# A nanobody against Csm2: side chains at a helical site

The target is the CRISPR protein Csm2 from Thermotoga, or possibly one domain of it: MEKENISLKKDVKELVREAERLSQELKKLKLNTTQLRKFHGYLTKIWSKYIYRKNEYSDHPEVFRKEILDDIHFMKIFLAYQVGRGQSGVEKLKETLEPLIDEIENGKDFEKFKKFYDAIVAYHKFYLSKENSEEDK

The starting nanobody, numbered sequentially rather than by an antibody scheme, is: EVQLVESGGGLVQAGGSLGLSCSASGLTFDFDIMGWYRQAPGKQREFVARILAKIPPDYADTVKGRFTISRDNAKNTVYLQMNSLKPEDTAVYYCSSLTLDDRRYWGQGTLVTVSS

Here is the predicted structure of the unmutated complex.
């Protein structure tokens, strides 16, 4: 039975378990690792900006909203574009990530989202390497 | 700065046991794929074991059932317990980290010698 209730309201331990399950599904859907890395690249850029000024964003939610949330919403546009191009597995990624992005209201929510996506990338990489252990070390 | 420091290598008799550890610093650690590799004289470095978070580790066929990799995230440390050692396990053992952005880091290596 598939669980449809991935939410940033869950604790980090549950989110990481859901990330592992999703990574296995994305592998079955043969998600292009390049697309995962592109999204991770976008997220890492935003994350670096956030971390550098974390205290300011904590003190000034409007600045967080203008500078961080707007950048995160731009990532949703990238996801929609990739589905329109027919990329394998990107539809599942979009369906999972967009509701979570919509839940982000503050830095704490963003931190949970970052961990969730990092976990997806890590598990996806691990399981792909496991299949290619003779060739990819 | 990323640093991986192995310890625990030495001389052991065939059939014996030895525990290796790898202290990691400068890593975010939580989602890095940590592993052990080894290199025998005249051979290419080969995979031994790797671990990510709490999912079941992955092992080379030649060490399955004899070696156990584990991690302690609080100490940023990865362990390799080696049991039922054979002369063909003789090698320099390297700790490795593969980061989320596909950077691979290596430790200095620790020599394990298994005598018959």
């Amino acid at each position: 039975m598939e669980k449809e209730n991935i939410s940033l309201k869950k604790d980090v331990k549950e989110l990481v378990r859901e990330a592992e399950r999703l990574s296995q599904e994305l592998k079955k859907l043969k998600l292009n690792t390049t697309q995962l890395r592109k999204f991770h690249g976008y997220l890492t850029k935003i994350w670096s900006k956030y971390i550098y000024r974390k205290n300011e964003y904590s003190d000034h939610p409007e600045v967080f909203r203008k500078e961080i949330l707007d950048d995160i919403h731009f990532m949703k546009i990238f996801l929609a574009y990739q589905v329109g191009r027919g990329q394998s597995g990107v539809e599942k990624l979009k369906e999972t990530l967009e509701p979570l992005i919509d839940e982000i209201e503050n830095g704490k929510d963003f931190e949970k989202f970052k961990k969730f996506y990092d976990a997806i990338v890590a598990y996806h990489k691990f399981y792909l390497s496991k299949e290619n252990s003779e060739e990819d070390k | 700065e990323v640093q991986l420091v192995e310890s625990g290598g030495g001389l052991v008799q065939a059939g014996g046991s030895l525990g290796l550890s790898c202290s990691a610093s400068g890593l975010t650690f939580d989602f890095d794929i940590m592993g052990w590799y080894r290199q025998a004289p005249g051979k290419q470095r080969e995979f031994v074991a790797r671990i990510l978070a709490k999912i079941p580790p992955d092992y080379a066929d030649t060490v399955k059932g004899r070696f156990t990799i584990s991690r302690d995230n609080a100490k940023n440390t990865v362990y390799l317990q080696m049991n039922s050692l054979k002369p063909e396990d003789t090698a320099v053992y390297y700790c490795s980290s593969l980061t989320l952005d596909d950077r691979r880091y290596w430790g200095q290596g620790t020599l394990v010698t298994v005598s018959s």

The site is mostly helical. It centres on the target's Lys115 to Lys130, with Glu20, Arg37 and His40 nearby and Lys137 in a loop. All structures and outcomes here come from computer prediction, not laboratory measurement.

Substitutions are always in the nanobody, and the residues they touch are the target's. Each candidate is made from, and compared with, the best design so far, called the working design.

## Around target Lys125

Ile33 in CDR1 rests against Lys125 and Phe126, and Arg104 in CDR3 hydrogen-bonds to the Lys137 backbone. Do Ile33Val and Arg104Lys leave the nanobody binding better or worse?

Far worse, by prediction. No reliable pose emerges, so the contacts cannot explain why these conservative changes fare poorly.

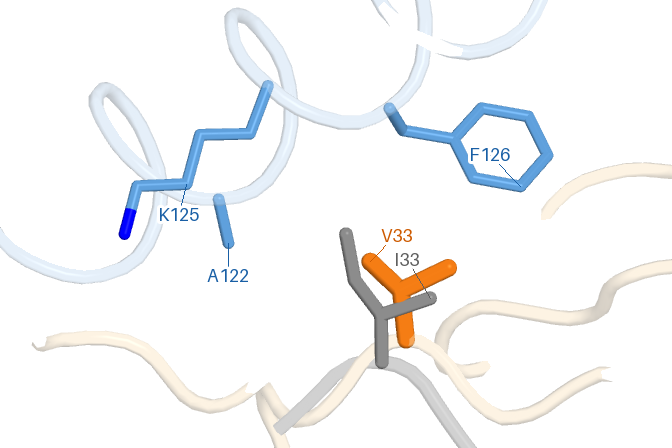
Ile33Val near target Lys125 and Phe126, with the old side chain gray, the new one orange and target residues blue. Throughout, dashed lines are the polar contacts of just the one model drawn; only those that persist from model to model count as bonds in the text.

In CDR3, Leu100 sits against His40, Asp118, Val121 and Ala122, while Asp102 forms salt bridges with Arg37 and Lys125. Does Leu100Phe with Asp102Glu favour binding or disfavour it?

The pair strongly disfavours predicted binding, and the nanobody's placement becomes uncertain. Both side chains grow, so crowding is one possibility.

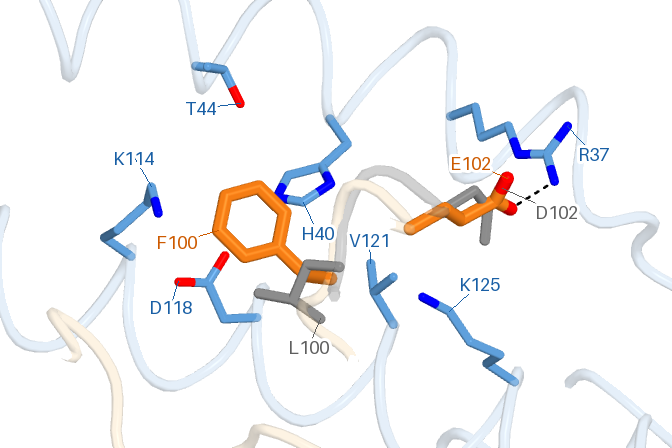
Leu100Phe and Asp102Glu near target Arg37, His40, Val121 and Lys125.

Does Leu100Phe damage the interface when paired with Arg104Tyr, which replaces the side chain bonded to the Lys137 backbone?

Yes, modelled binding suffers greatly, again without a dependable pose. Two losses cast suspicion on Phe100, though it never appears alone.

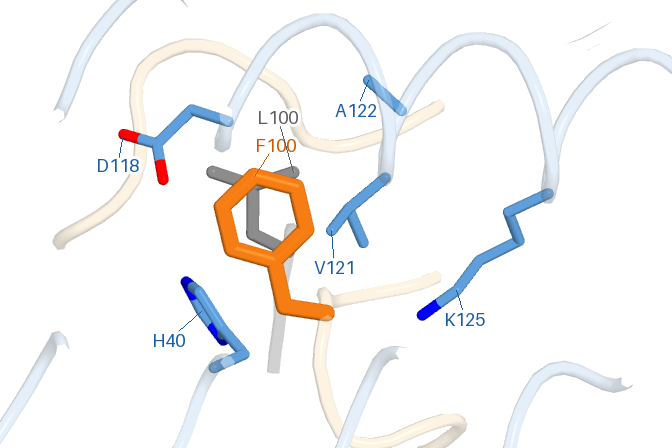
Leu100Phe beside target His40, Asp118, Val121 and Ala122.

## Along the helix from target Lys115 to Tyr127

Thr28 in CDR1 makes no lasting contact, and Ala53 in CDR2 leans on Tyr123. Would I regret ordering Thr28Ser with Ala53Gly?

No, predicted binding improves, and this becomes the working design. Ser28 stays clear of the target, Gly53 only grazes Tyr123, and the nanobody's Arg50 gains a hydrogen bond to Ser129. Glycine may let CDR2 settle differently, but neither substitution is isolated.

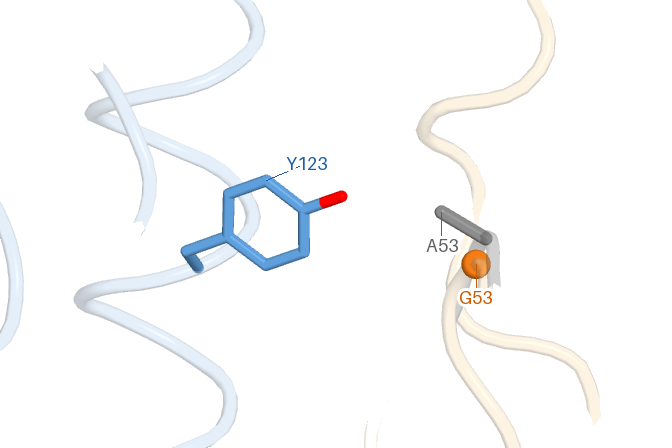
Ala53Gly beside target Tyr123.

Phe31 in CDR1 covers Val16, Asp118, Ala119 and Ala122, and Leu100 lies beside Asp118 and Val121. Is binding diminished with Phe31Leu and Leu100Asp?

Yes, computed binding is diminished. Leu31 meets Lys115, Asp118 and Ala119, and the nanobody's Asp30 gains a salt bridge to Lys115. Asp100, however, gives up leucine's packing and puts a negative charge near Asp118, the likelier source of the loss.

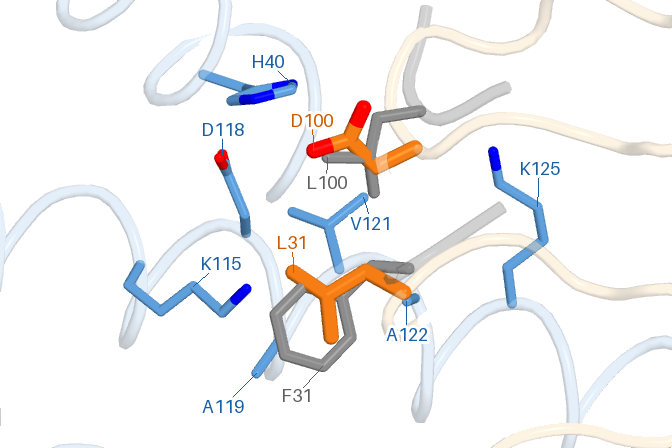
Phe31Leu and Leu100Asp around target Lys115, Asp118, Ala119 and Val121.

In CDR2, Leu52 nestles against Ala122, Tyr123 and Phe126, and Ile55 touches Glu20, Tyr123, Phe126 and Tyr127. Does the candidate with Leu52Gly and Ile55Tyr lose affinity?

Yes, much predicted affinity is lost, and no convincing complex forms. Removing leucine plausibly leaves a hydrophobic gap, although the added ring could also interfere.

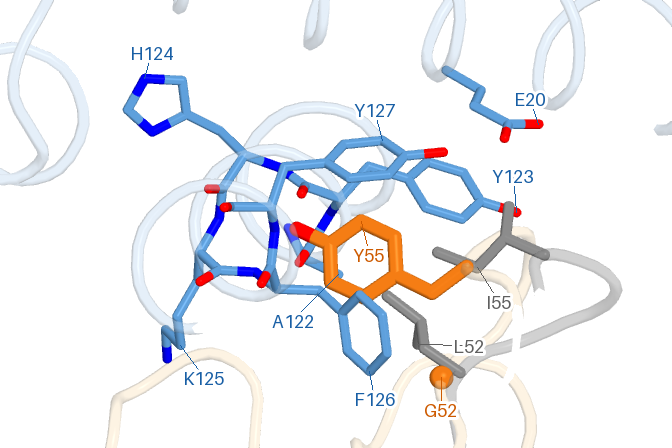
Leu52Gly and Ile55Tyr laid onto the earlier pose, near target Ala122, Tyr123, Phe126 and Tyr127.

Ile55Gly removes the side chain on that aromatic patch, and Asp102Ser removes the charge paired with Arg37 and Lys125. Is binding better or worse?

Better, the prediction says, and both carry forward. Gly55 merely brushes Glu20 and Tyr123, Ser102 hydrogen-bonds to Arg37 and Lys125, and the nanobody's Thr99 loses its backbone hydrogen bond to Lys125. These thinner contacts do not explain the gain, though a more flexible CDR2 might.

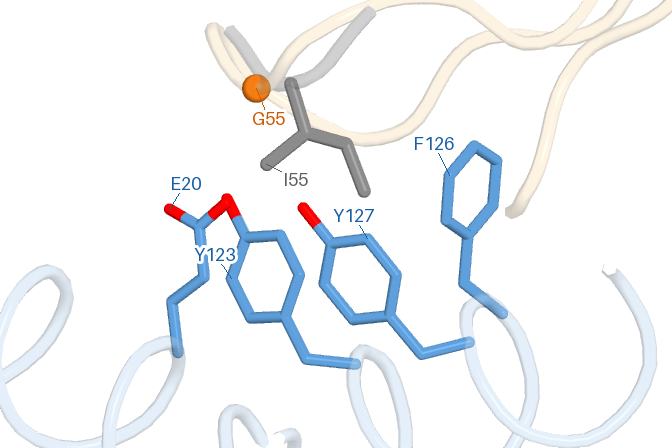
Ile55Gly near target Glu20, Tyr123, Phe126 and Tyr127.

Ile33 and Leu52 both bear on Phe126. Does Ile33Val with Leu52Phe favour binding or disfavour it?

It heavily disfavours computed binding, leaving no trustworthy pose. Shrinking one side chain while enlarging the other may spoil their shared fit.

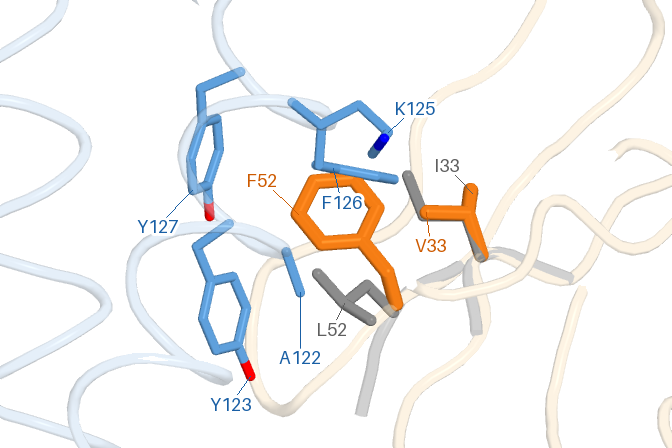
Ile33Val and Leu52Phe laid onto the earlier pose, near target Ala122, Tyr123, Lys125 and Phe126.

Leu52 still lies on Ala122, Tyr123 and Phe126, while Pro56 in CDR2 skims Glu20, Phe126 and Tyr127. Do Leu52Tyr and Pro56Val damage the interface?

Yes, binding is expected to suffer badly, and the pose is unresolved. Tyrosine may be too large, or the loop may need proline's rigidity.

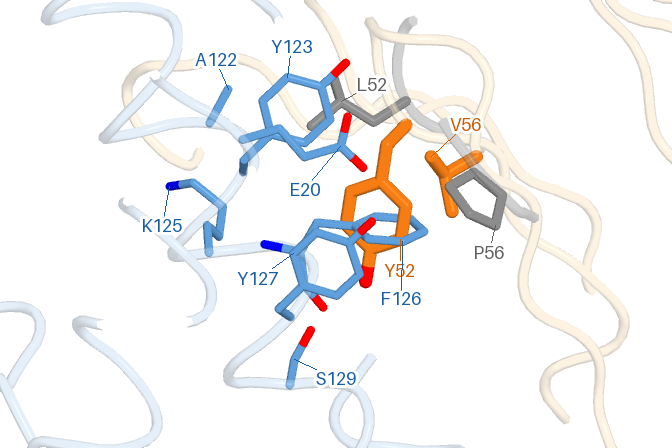
Leu52Tyr and Pro56Val laid onto the earlier pose, near target Glu20, Tyr123, Phe126 and Tyr127.

Gly55 and Pro56 touch the target only lightly, around Glu20 and the aromatic patch. Would I regret ordering Gly55Asn with Pro56Tyr?

Probably, since predicted binding gets far worse. Asn55 finds no stable partner, while Tyr56 hydrogen-bonds to Glu20 and presses against Tyr123 and Phe126. The added contacts do not account for the loss; replacing glycine and proline may distort the loop.

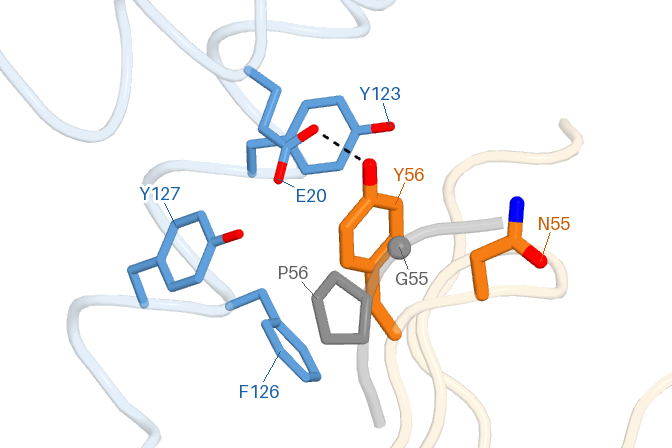
Gly55Asn and Pro56Tyr near target Glu20, Tyr123, Phe126 and Tyr127.

## Target Arg37 and the neighbouring helical face

Pro56 grazes the aromatic patch, and Ser102 hydrogen-bonds to Arg37 and Lys125. Is binding diminished with Pro56Phe and Ser102Tyr?

Yes, sharply, in the prediction. Phe56 contacts Glu20, Tyr123, Phe126 and Tyr127, and Tyr102 lies against Thr33, Arg37 and Lys125 without serine's hydrogen bonds. The nanobody's Thr99 regains its bond to Lys125, but its Leu100 leaves His40. The rings may be nudging the loops out of place.

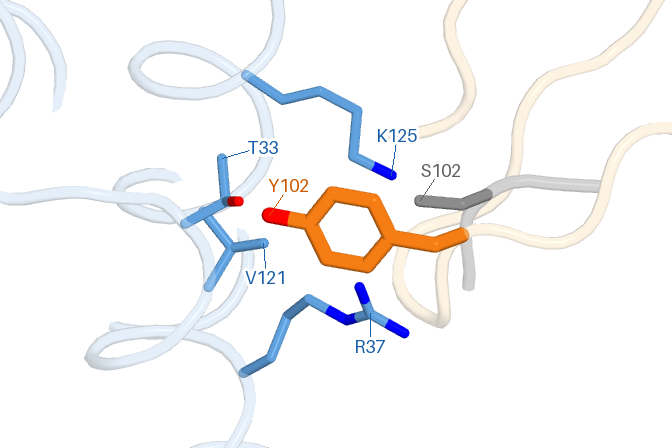
Ser102Tyr beside target Thr33, Arg37 and Lys125.

Leu52Tyr replaces the leucine on Ala122, Tyr123 and Phe126, and Ser102Pro removes the hydroxyl serving Arg37 and Lys125. Does this candidate lose affinity?

Yes, modelled affinity falls steeply, with no credible pose. Proline cannot offer those side-chain hydrogen bonds, and tyrosine may again be oversized.

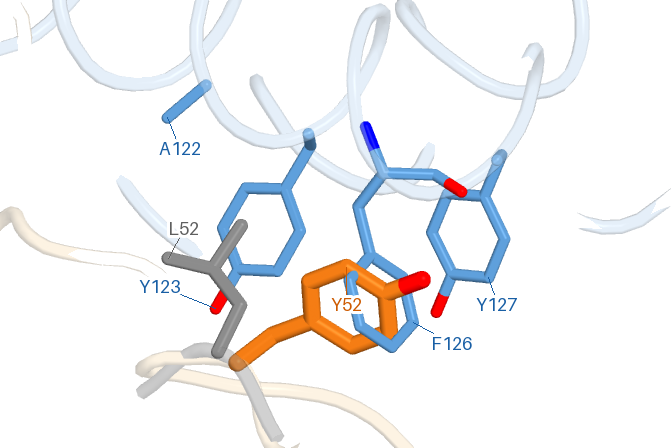
Leu52Tyr laid onto the earlier pose, near target Ala122, Tyr123, Phe126 and Tyr127.

Gly55 just reaches Glu20 and Tyr123, and Ser102 bonds to Arg37 and Lys125. Do Gly55Phe and Ser102Glu leave binding better or worse?

Far worse, as computed, and the nanobody is not placed with confidence. Glutamate has a suitable charge but may be too long, and phenylalanine may crowd CDR2.

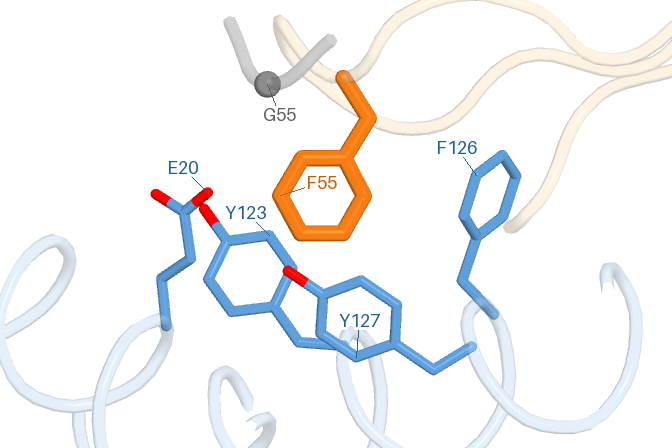
Gly55Phe near target Glu20, Tyr123, Phe126 and Tyr127.

Phe31 now rests on Asp118, Ala119 and Ala122, and Leu100 spans His40, Asp118, Val121 and Ala122. Does Phe31Tyr with Leu100Val favour binding or disfavour it?

It disfavours predicted binding by a wide margin. Tyr31 shifts to Val16 and Lys115. Val100 keeps the backbone hydrogen bond to Lys125 but packs only against Val121, and the nanobody's Ser102 loses its bond to Arg37. Both positions leave Asp118 and Ala122, which probably loosens the fit.

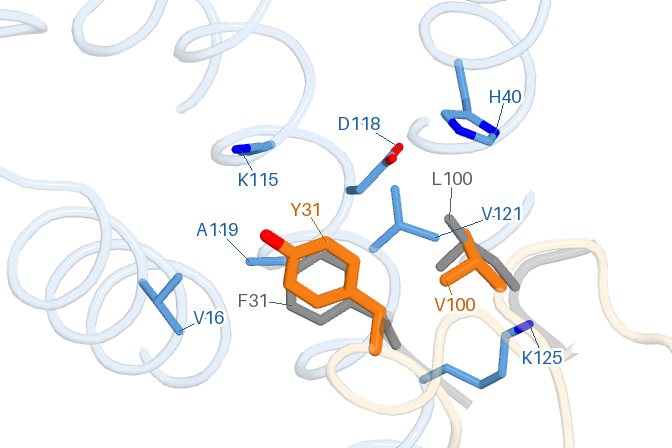
Phe31Tyr and Leu100Val around target Val16, Lys115, Asp118 and Val121.

With Phe31 on Asp118, Ala119 and Ala122, and Ser102 bonded to Arg37 and Lys125, do Phe31Leu and Ser102Asp damage the interface?

No, they are predicted to benefit binding, and both enter the working design. Leu31 fits against Lys115, Asp118 and Ala119. Asp102 restores both salt bridges, and the nanobody's Thr99 recovers its backbone bond to Lys125. Charge pairing plausibly helps, though the credit cannot be divided. Leucine's acceptance here also points to Asp100 as the trouble in its earlier pairing.

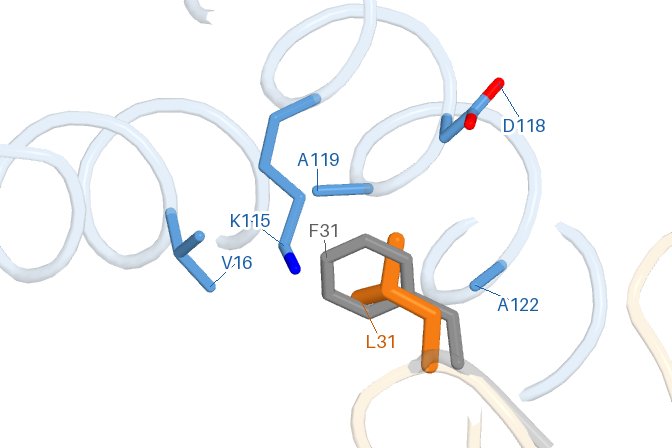
Phe31Leu near target Lys115, Asp118 and Ala119.

In CDR2, Ile51 scarcely reaches Phe126, while Leu52 sits on Ala122, Tyr123 and Phe126. Would I regret ordering Ile51Phe with Leu52Phe?

Probably, because expected binding gets far worse and no reliable pose remains. Adjacent rings may overfill the space or reshape the loop.

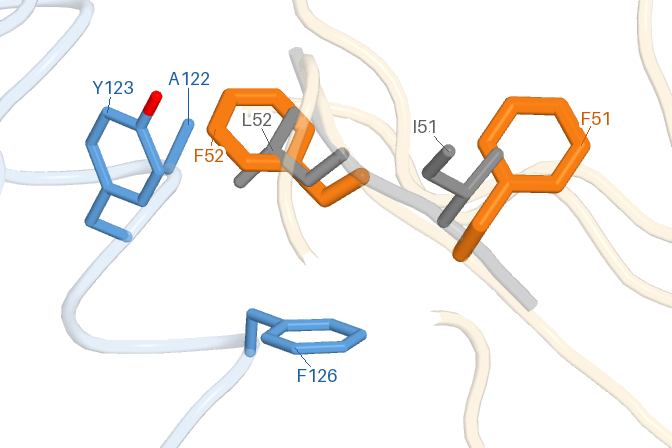
Ile51Phe and Leu52Phe laid onto the earlier pose, near target Ala122, Tyr123 and Phe126.

## The whole interface

The best design carries Thr28Ser, Phe31Leu, Ala53Gly and Ile55Gly, with Asp102 restored: EVQLVESGGGLVQAGGSLGLSCSASGLSFDLDIMGWYRQAPGKQREFVARILGKGPPDYADTVKGRFTISRDNAKNTVYLQMNSLKPEDTAVYYCSSLTLDDRRYWGQGTLVTVSS

It is predicted to bind far better than the starting nanobody, with moderate confidence in the modelled interface.

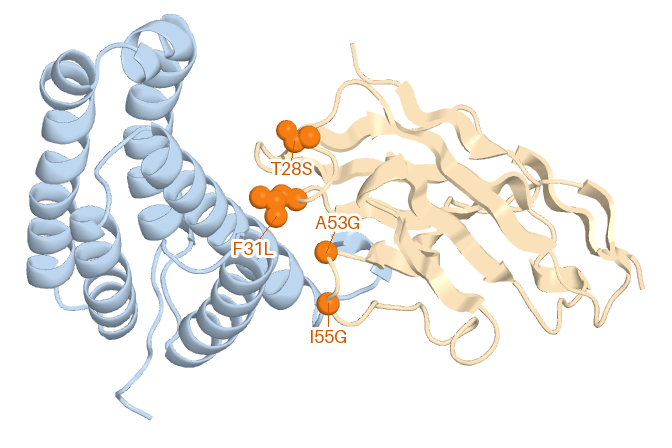
The final complex, with the target pale blue, the nanobody pale orange and side chains that differ from the start as orange spheres.

The predictions favour medium-sized aliphatic side chains along the target's helix: Leu31 by Asp118 and Ala119, Ile33 by Lys125 and Phe126, Leu52 by Ala122, Tyr123 and Phe126, and Leu100 by His40 and Val121. Every candidate replacing Ile33, Leu52 or Leu100 fares worse, although each carries a second substitution.

Around this core, they favour short polar or acidic partners for the target's basic residues. Nanobody Asp102 pairs with Arg37 and Lys125, where serine is also tolerated, and Asp30 and Asp58 pair with Lys115 and Lys137. Nanobody Arg50 hydrogen-bonds to Ser129 and the Phe126 backbone, while Tyr37 and Arg104 hold the Lys137 backbone.

In CDR2, the predictions favour glycine at 53 and 55 with Pro56 retained. They argue against a negative charge at position 100, beside target Asp118, and against new aromatic rings in the loops, even where those rings add contacts.